# Mutating a nanobody against an HTH HARE-type domain

The target was an HTH HARE-type domain-containing protein from Actinomycetota, possibly a single domain of the full protein. The site combined helix faces, loops and the end of a strand, with both hydrophobic and charged side chains.

Target sequence: MSSRVTMTYLEAAVHVLKAAQRPLTTKEITERAIDTGLLTPLGKTPHATMSAALYKAVQREQGIVKLEMPGEIRARRGSVRWALADT

Starting nanobody: QVQLVESGGSLVQPGGSLRLSCAASGRTLLLLNMGWFRQAPGKEREFVAAIRLLRGSTNYADSAKGRFTLSRDNTKNTVYLQMNSLKPDDTAVYYCAASDRFIRLSIPEKYSYWGQGTQVTVSS

Here is the predicted structure of the unmutated complex.
């Protein structure tokens, strides 16, 4: 009864992306995960940790796809967005 | 970290129907696929049906097409196998399987999580 299970960064990302139903940047995913209480970072660099988790998930084919937007008219030029795989 | 529990196996007459259930619990958020395999005595484990959990698309073995229907309940991480027009050749232990990676659904070695199995017996 006293054990606790916290979400991993990847689990939080999947939860956030399911709720958003559109591609999000690493910053958007991280901030939403923190704001909704899925993650509680303790003085670390949560955006970097999230980025590493997302790149690993793509490499391991764990349901995340990386989208690179063409051109430079996005809010952050060259920014990567992440989405749930559709297959 | 994921547990799968099958239920619904029984003894039925040829031509009968059964509905199998597989409930996933634990760290299920990352699961991408769930499916059913079966194994009769002295035979290799055989693919029956599987579903891609995000998109909901299903894939069936030829022996199951037209007779078996796979469905799901996303809110409970449960999949169902409705089996109609059962034949003695369908007699087997039916296993639920799941994976958190994109895999070829018919290959049992690609699944990371397995249930204990439920016996289906079709006898005349």
């Amino acid at each position: 009864m006293s054990s606790r299970v916290t979400m991993t960064y990847l689990e939080a990302a999947v939860h956030v992306l399911k709720a958003a139903q559109r591609p999000l940047t690493t910053k958007e995913i991280t901030e939403r995960a923190i704001d909704t209480g899925l993650l509680t970072p303790l003085g670390k660099t949560p955006h970097a940790t999230m980025s590493a988790a997302l790149y690993k998930a793509v490499q391991r084919e764990q349901g995340i796809v990386k989208l690179e937007m063409p051109g430079e008219i996005r809010a952050r030029r060259g920014s990567v967005r992440w989405a749930l795989a559709d297959t | 970290q994921v547990q799968l529990v099958e239920s619904g196996g029984s003894l039925v007459q040829p031509g009968g129907s059964l509905r199998l259930s597989c409930a996933a619990s634990g760290r299920t958020l990352l699961l991408l696929n769930m499916g059913w395999f079966r194994q009769a005595p002295g035979k290799e484990r055989e693919f029956v049906a599987a579903i891609r959990l995000l998109r909901g698309s299903t894939n069936y073995a030829d022996s199951a097409k037209g007779r078996f229907t796979l469905s799901r309940d996303n809110t409970k991480n449960t999949v169902y196998l409705q089996m109609n027009s059962l034949k003695p050749d369908d007699t087997a232990v039916y296993y639920c399987a799941a994976s958190d990676r994109f895999i070829r659904l018919s290959i049992p070695e690609k699944y990371s999580y397995w249930g204990q199995g439920t016996q289906v017996t079709v006898s005349s």

All structures and effects on binding came from a computer model's predictions rather than from measurement. Numbering runs sequentially along each chain and follows no antibody scheme.

At the start, the nanobody's first binding loop, CDR1, met the target helix bearing Leu10, Glu11 and Val14. CDR2 lay against the target's Asp86 and Thr87, and CDR3 reached the stretch from Arg60 to Gly63. Each mutation was made in the working design, meaning the best nanobody so far, and the mutant was compared with it.

Mutant 1 had leucine in place of Phe102, a CDR3 residue that rested against the target's Gly63, Ala85 and Thr87 and made a backbone-to-backbone hydrogen bond with Glu61. Predicted affinity was higher, and this became the working design. Leucine kept the hydrogen bond and packed against Glu61, Gly63 and Ala85, giving up Thr87. A smaller, more flexible hydrophobic side chain may have fitted this surface better than a flat ring.

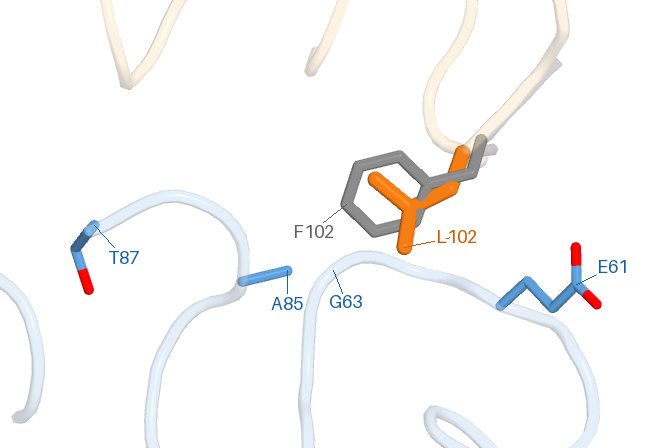
Leucine (orange) in place of nanobody Phe102 (gray), with target Glu61, Gly63, Ala85 and Thr87 in blue. Dashes in these pictures mark polar contacts in a single prediction; a bond that most other predictions lack is treated as absent in the text.

Mutant 2 had phenylalanine in place of Leu29, which lay in CDR1 against the target's Glu11. The mutation was predicted to diminish binding sharply, and leucine stayed. The model could not place the mutant reliably, so it is only an inference that the ring was too bulky beside the helix.

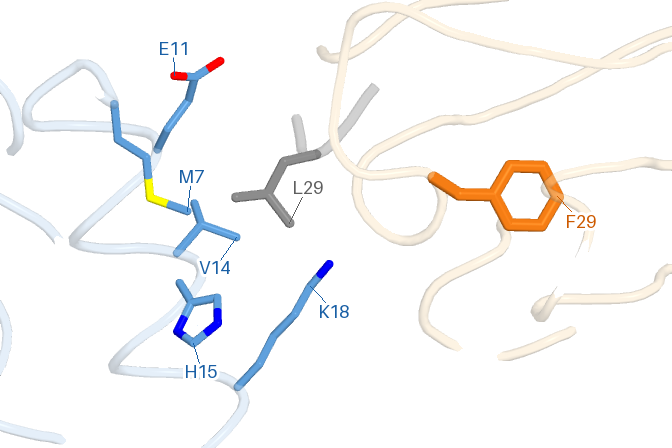
Phenylalanine in place of Leu29, overlaid on the earlier pose, with target Met7, Glu11, Val14, His15 and Lys18.

Mutant 3 carried serine in place of Arg27. This CDR1 arginine formed a salt bridge with the target's Glu11 and a hydrogen bond to the backbone of Thr6. The mutant came out far behind in the prediction and was set aside. No dependable binding position emerged. Serine is short and uncharged, so it probably could replace neither interaction.

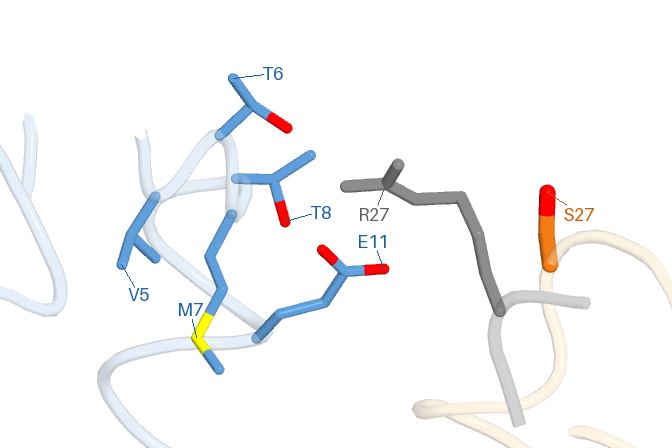
Serine in place of Arg27, with target Val5 through Thr8 and Glu11.

Mutant 4 had aspartate in place of Arg101, a CDR3 residue that hydrogen-bonded to the backbone of the target's Arg60 while sitting near its positive charge. Predicted affinity was much lower, so arginine remained. The mutant's placement was uncertain. Although reversing the charge should relieve repulsion, the backbone bond may have mattered more, and a short carboxylate cannot donate hydrogen bonds as arginine does.

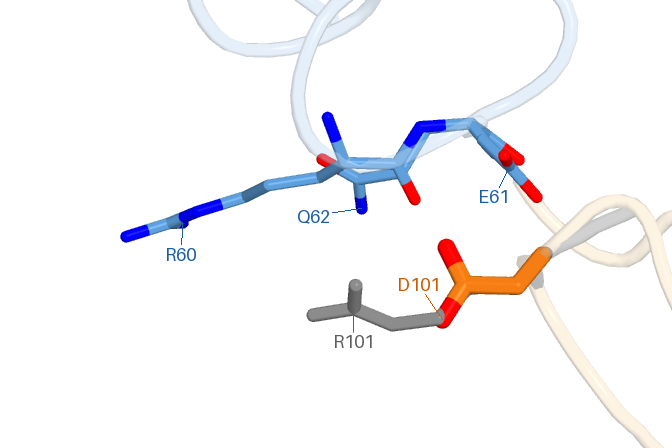
Aspartate in place of Arg101, overlaid on the earlier pose, with target Arg60, Glu61 and Gln62.

Mutant 5 had isoleucine in place of Leu30, the CDR1 residue nestled against the target's Leu10, Glu11 and Val14. It was expected to be a far weaker binder and was not kept. The model gave no trustworthy complex. Isoleucine matches leucine in size but branches nearer the backbone, which suggests that this patch was sensitive to shape.

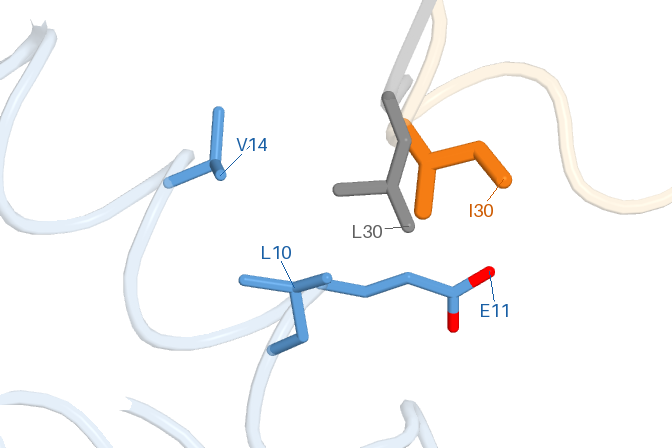
Isoleucine in place of Leu30, with target Leu10, Glu11 and Val14.

Mutant 6 put asparagine in place of Leu30, facing the same target patch of Leu10, Glu11 and Val14. This was predicted to be very harmful, and leucine was retained. The binding position was unresolved. Asparagine branches where leucine does but is polar, so the two mutants together suggested a need for both leucine's shape and its hydrophobicity.

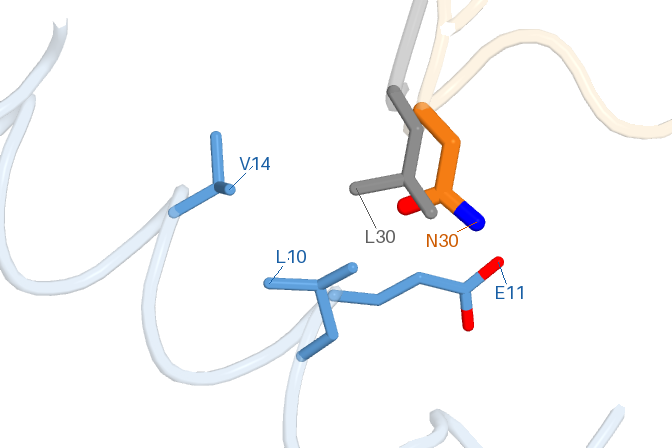
Asparagine in place of Leu30, with target Leu10, Glu11 and Val14.

Mutant 7 had aspartate in place of Leu32, a CDR1 residue that leaned on the target's Gln62 and Gly63. Predicted affinity was far lower, and the mutation was dropped. No reliable contacts could be read. Pressing a carboxylate against this uncharged pair would probably have stripped it of water with little compensation.

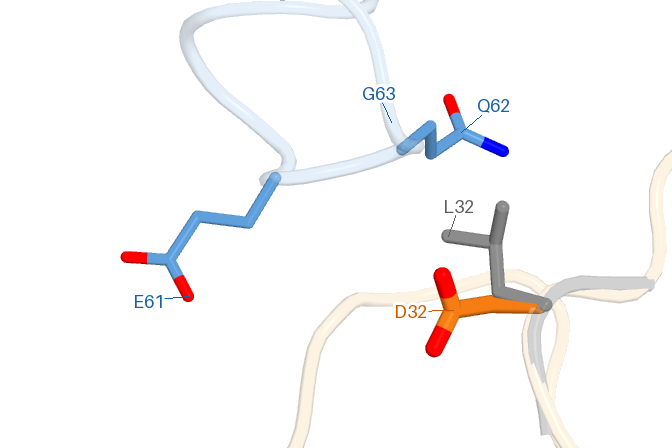
Aspartate in place of Leu32, overlaid on the earlier pose, with target Glu61, Gln62 and Gly63.

Mutant 8 carried aspartate in place of Arg27, the partner of the target's Glu11 and Thr6 backbone. In the prediction it came out far behind the working design, which stayed unchanged. The model found no convincing placement. Aspartate might have repelled Glu11, but neutral serine had also fared badly, making the loss of arginine's interactions the simpler explanation.

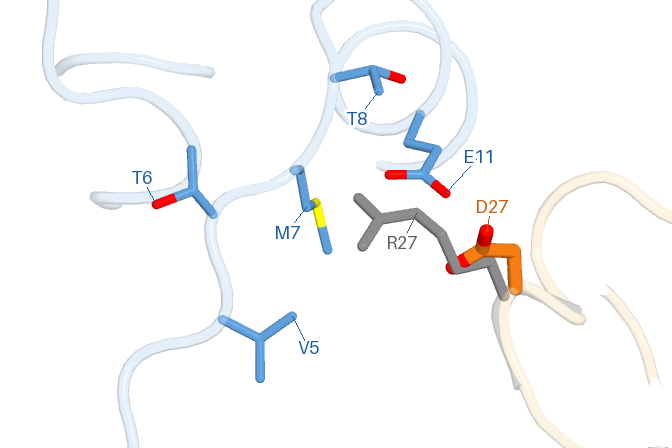
Aspartate in place of Arg27, overlaid on the earlier pose, with target Val5 through Thr8 and Glu11.

Mutant 9 had glutamate in place of Lys110, a CDR3 residue with no consistent target contact. The charge reversal was predicted to diminish binding greatly and was discarded. The complex could not be modelled with confidence, and direct contacts did not explain the result.

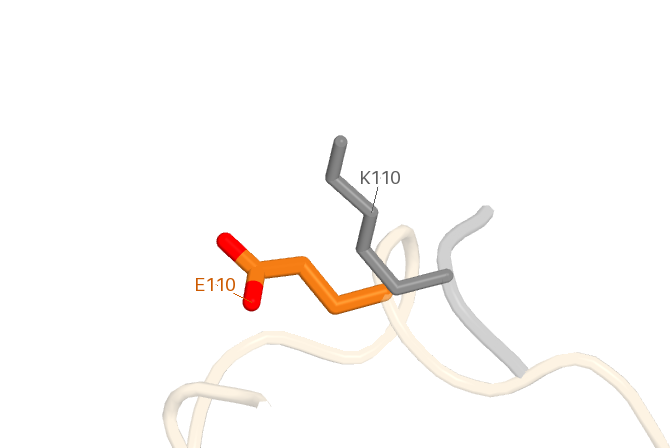
Glutamate in place of Lys110, with no target residue near enough to be drawn.

Mutant 10 had serine in place of Arg52, a CDR2 residue that only grazed the target's Asp86. A much weaker binder was expected, so arginine was kept. The mutant had no well-defined position on the target. So light a contact hardly explained the loss, although arginine may have supplied longer-range attraction to the target's acidic end.

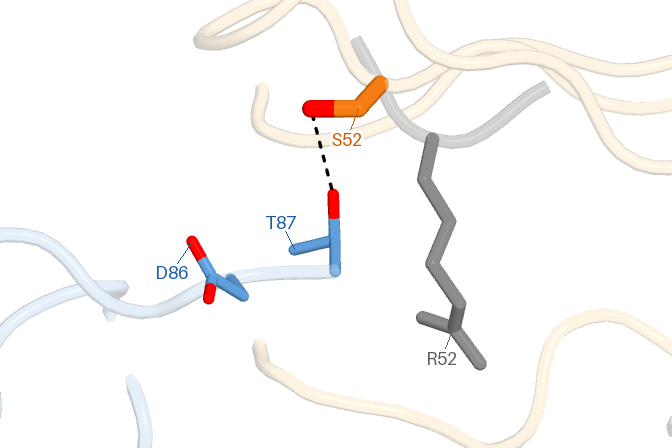
Serine in place of Arg52, with target Asp86 and Thr87.

Mutant 11 put asparagine in place of Asp100, a CDR3 residue that brushed the target's Glu61 and Gln62. The mutation was predicted to boost binding, and it joined Leu102 in the working design. Asparagine made the same faint contacts. Removing a negative charge near Glu61 probably eased repulsion while preserving the side chain's size and shape.

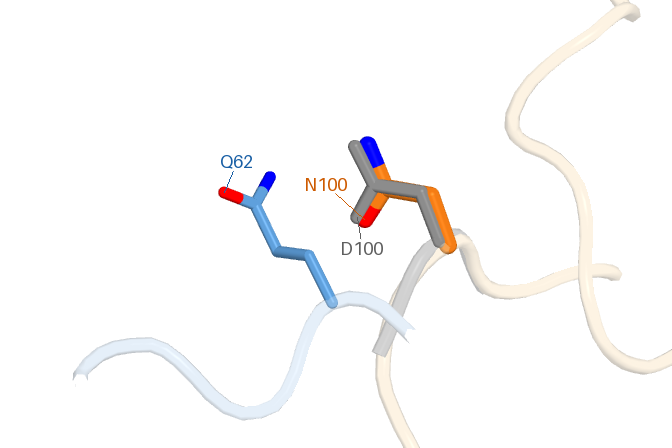
Asparagine in place of Asp100, with target Gln62.

Mutant 12 had phenylalanine in place of Leu54, a CDR2 residue in light contact with the target's Lys18, Leu84 and Ala85. Its predicted affinity was much lower, and it was not carried forward. The ring did pack against the target's Val14, Lys18 and Leu84, so closer contact alone was no guide to the outcome. Accommodating it may have disturbed the fit elsewhere.

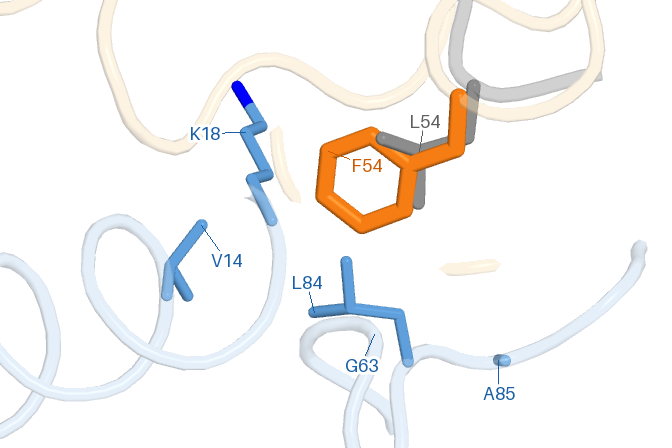
Phenylalanine in place of Leu54, with target Val14, Lys18, Gly63, Leu84 and Ala85.

Mutant 13 carried lysine in place of Leu29, which rested on the target's Glu11. The change was predicted to be strongly harmful, and leucine remained. The modelled complex was too uncertain to show whether lysine paired with Glu11. Leucine may have been covering the nonpolar part of that glutamate, whose charge already had a partner in the nanobody's Arg27.

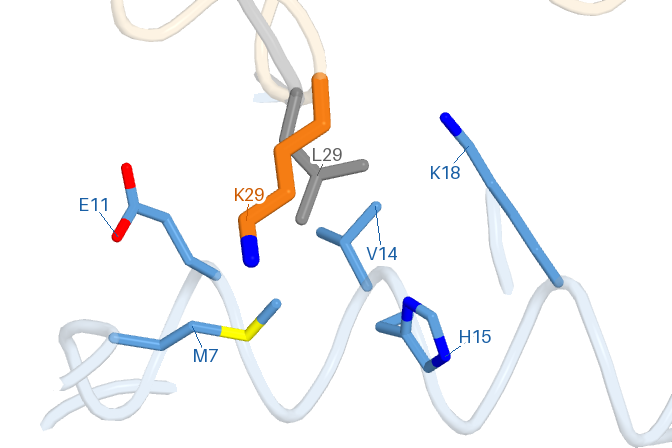
Lysine in place of Leu29, overlaid on the earlier pose, with target Met7, Glu11, Val14, His15 and Lys18.

Mutant 14 again had phenylalanine in place of Leu29, the neighbour of target Glu11, this time in a nanobody carrying Asn100. It came out far behind in the prediction and was set aside. Once more there was no reliable placement. Together, the ring and lysine mutants suggested that this position suited a compact, aliphatic side chain.

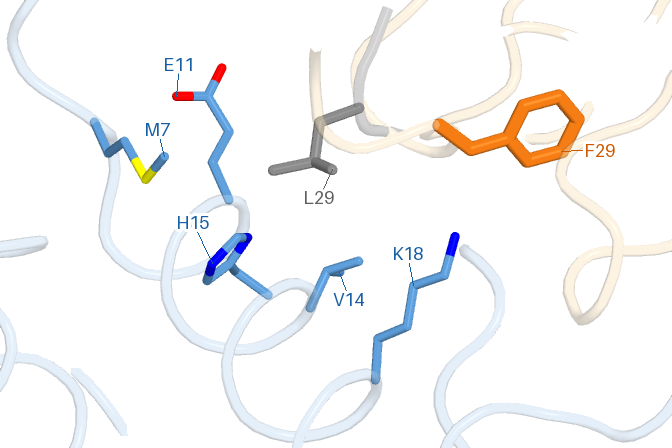
Phenylalanine in place of Leu29, with target Met7, Glu11, Val14, His15 and Lys18.

Mutant 15 had arginine in place of Ser57, a CDR2 residue that made no regular contact with the target. The mutation was predicted to be helpful and entered the working design. Arginine only skimmed the target's Thr87, while the nanobody's Leu54 gained packing against target Asp86. The benefit may have come from a small shift of the loop, or from extra positive charge near the target's acidic end.

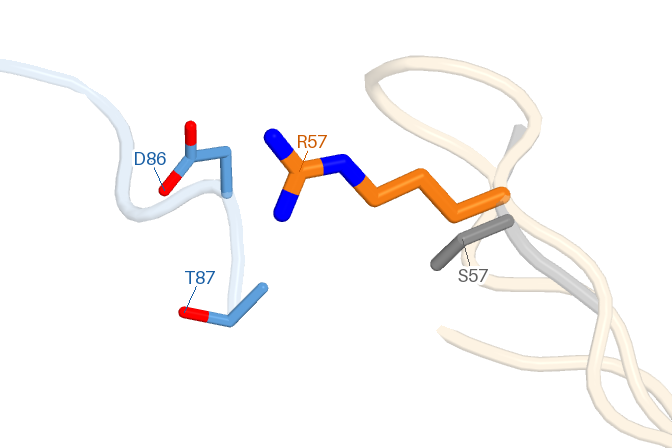
Arginine in place of Ser57, with target Asp86 and Thr87.

Mutant 16 had valine in place of Leu54, which now sat against the target's Leu84 and Asp86. Predicted affinity was far lower, so leucine stayed. Valine made only glancing contact with the target's Ala85 and Thr87 and was probably too short to maintain the packing. With the phenylalanine result, this pointed to a narrow preference in size and shape.

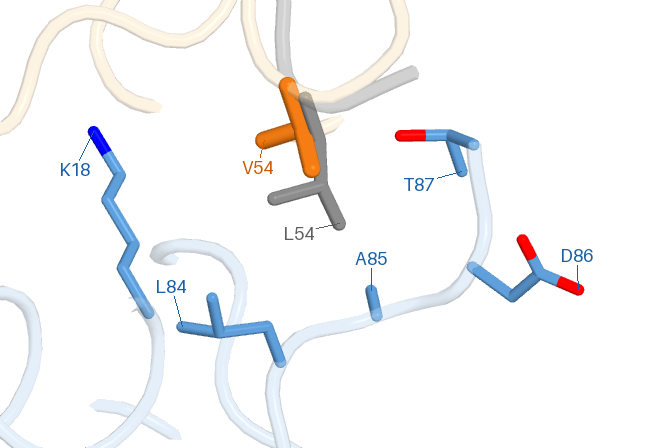
Valine in place of Leu54, with target Lys18 and Leu84 through Thr87.

The best design was mutant 15, which combined leucine in place of Phe102, asparagine in place of Asp100 and arginine in place of Ser57. It was expected to be a much stronger binder than the starting nanobody, and its interface was predicted with moderate confidence.

Final nanobody: QVQLVESGGSLVQPGGSLRLSCAASGRTLLLLNMGWFRQAPGKEREFVAAIRLLRGRTNYADSAKGRFTLSRDNTKNTVYLQMNSLKPDDTAVYYCAASNRLIRLSIPEKYSYWGQGTQVTVSS

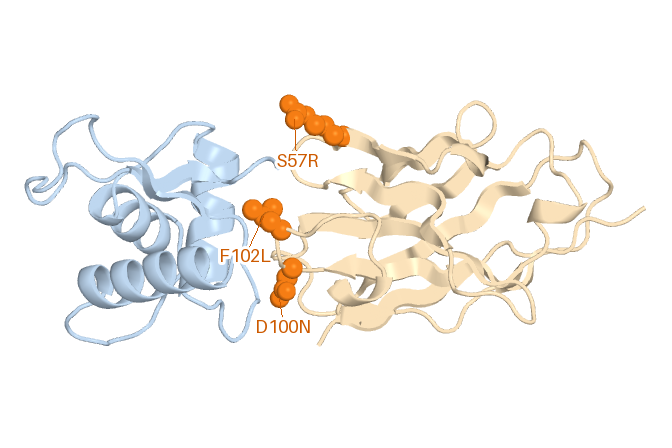
The whole final complex, with the target in pale blue, the nanobody in pale orange and the side chains that differ from the start as orange spheres.

In CDR1, the predictions favored arginine at position 27, reaching the target's Glu11 and Thr6 backbone. They also favored leucines at 29 and 30 against the target helix, and at 32 against its Gln62 and Gly63. In CDR2, they preferred leucine at 54, on target Leu84 and Asp86, with arginines at 52 and 57 near the target's acidic end. The nanobody's Arg55, never mutated, formed a salt bridge with that aspartate in the final model. In CDR3, they favored neutral asparagine at 100, arginine at 101 to bond with the backbone of target Arg60, and leucine at 102 to cover target Gly63 and Ala85.

The changes to avoid, by these predictions, were acidic residues at nanobody positions 27, 32, 100, 101 and 110, and serine at 27 or 52. Leucine was preferred to aromatic rings at 29, 54 and 102, to side chains branched near the backbone at 30 and 54, and to charged or polar ones at 29, 30 and 32. Overall, the modelled target favored closely fitted leucines bordered by long, positively charged side chains.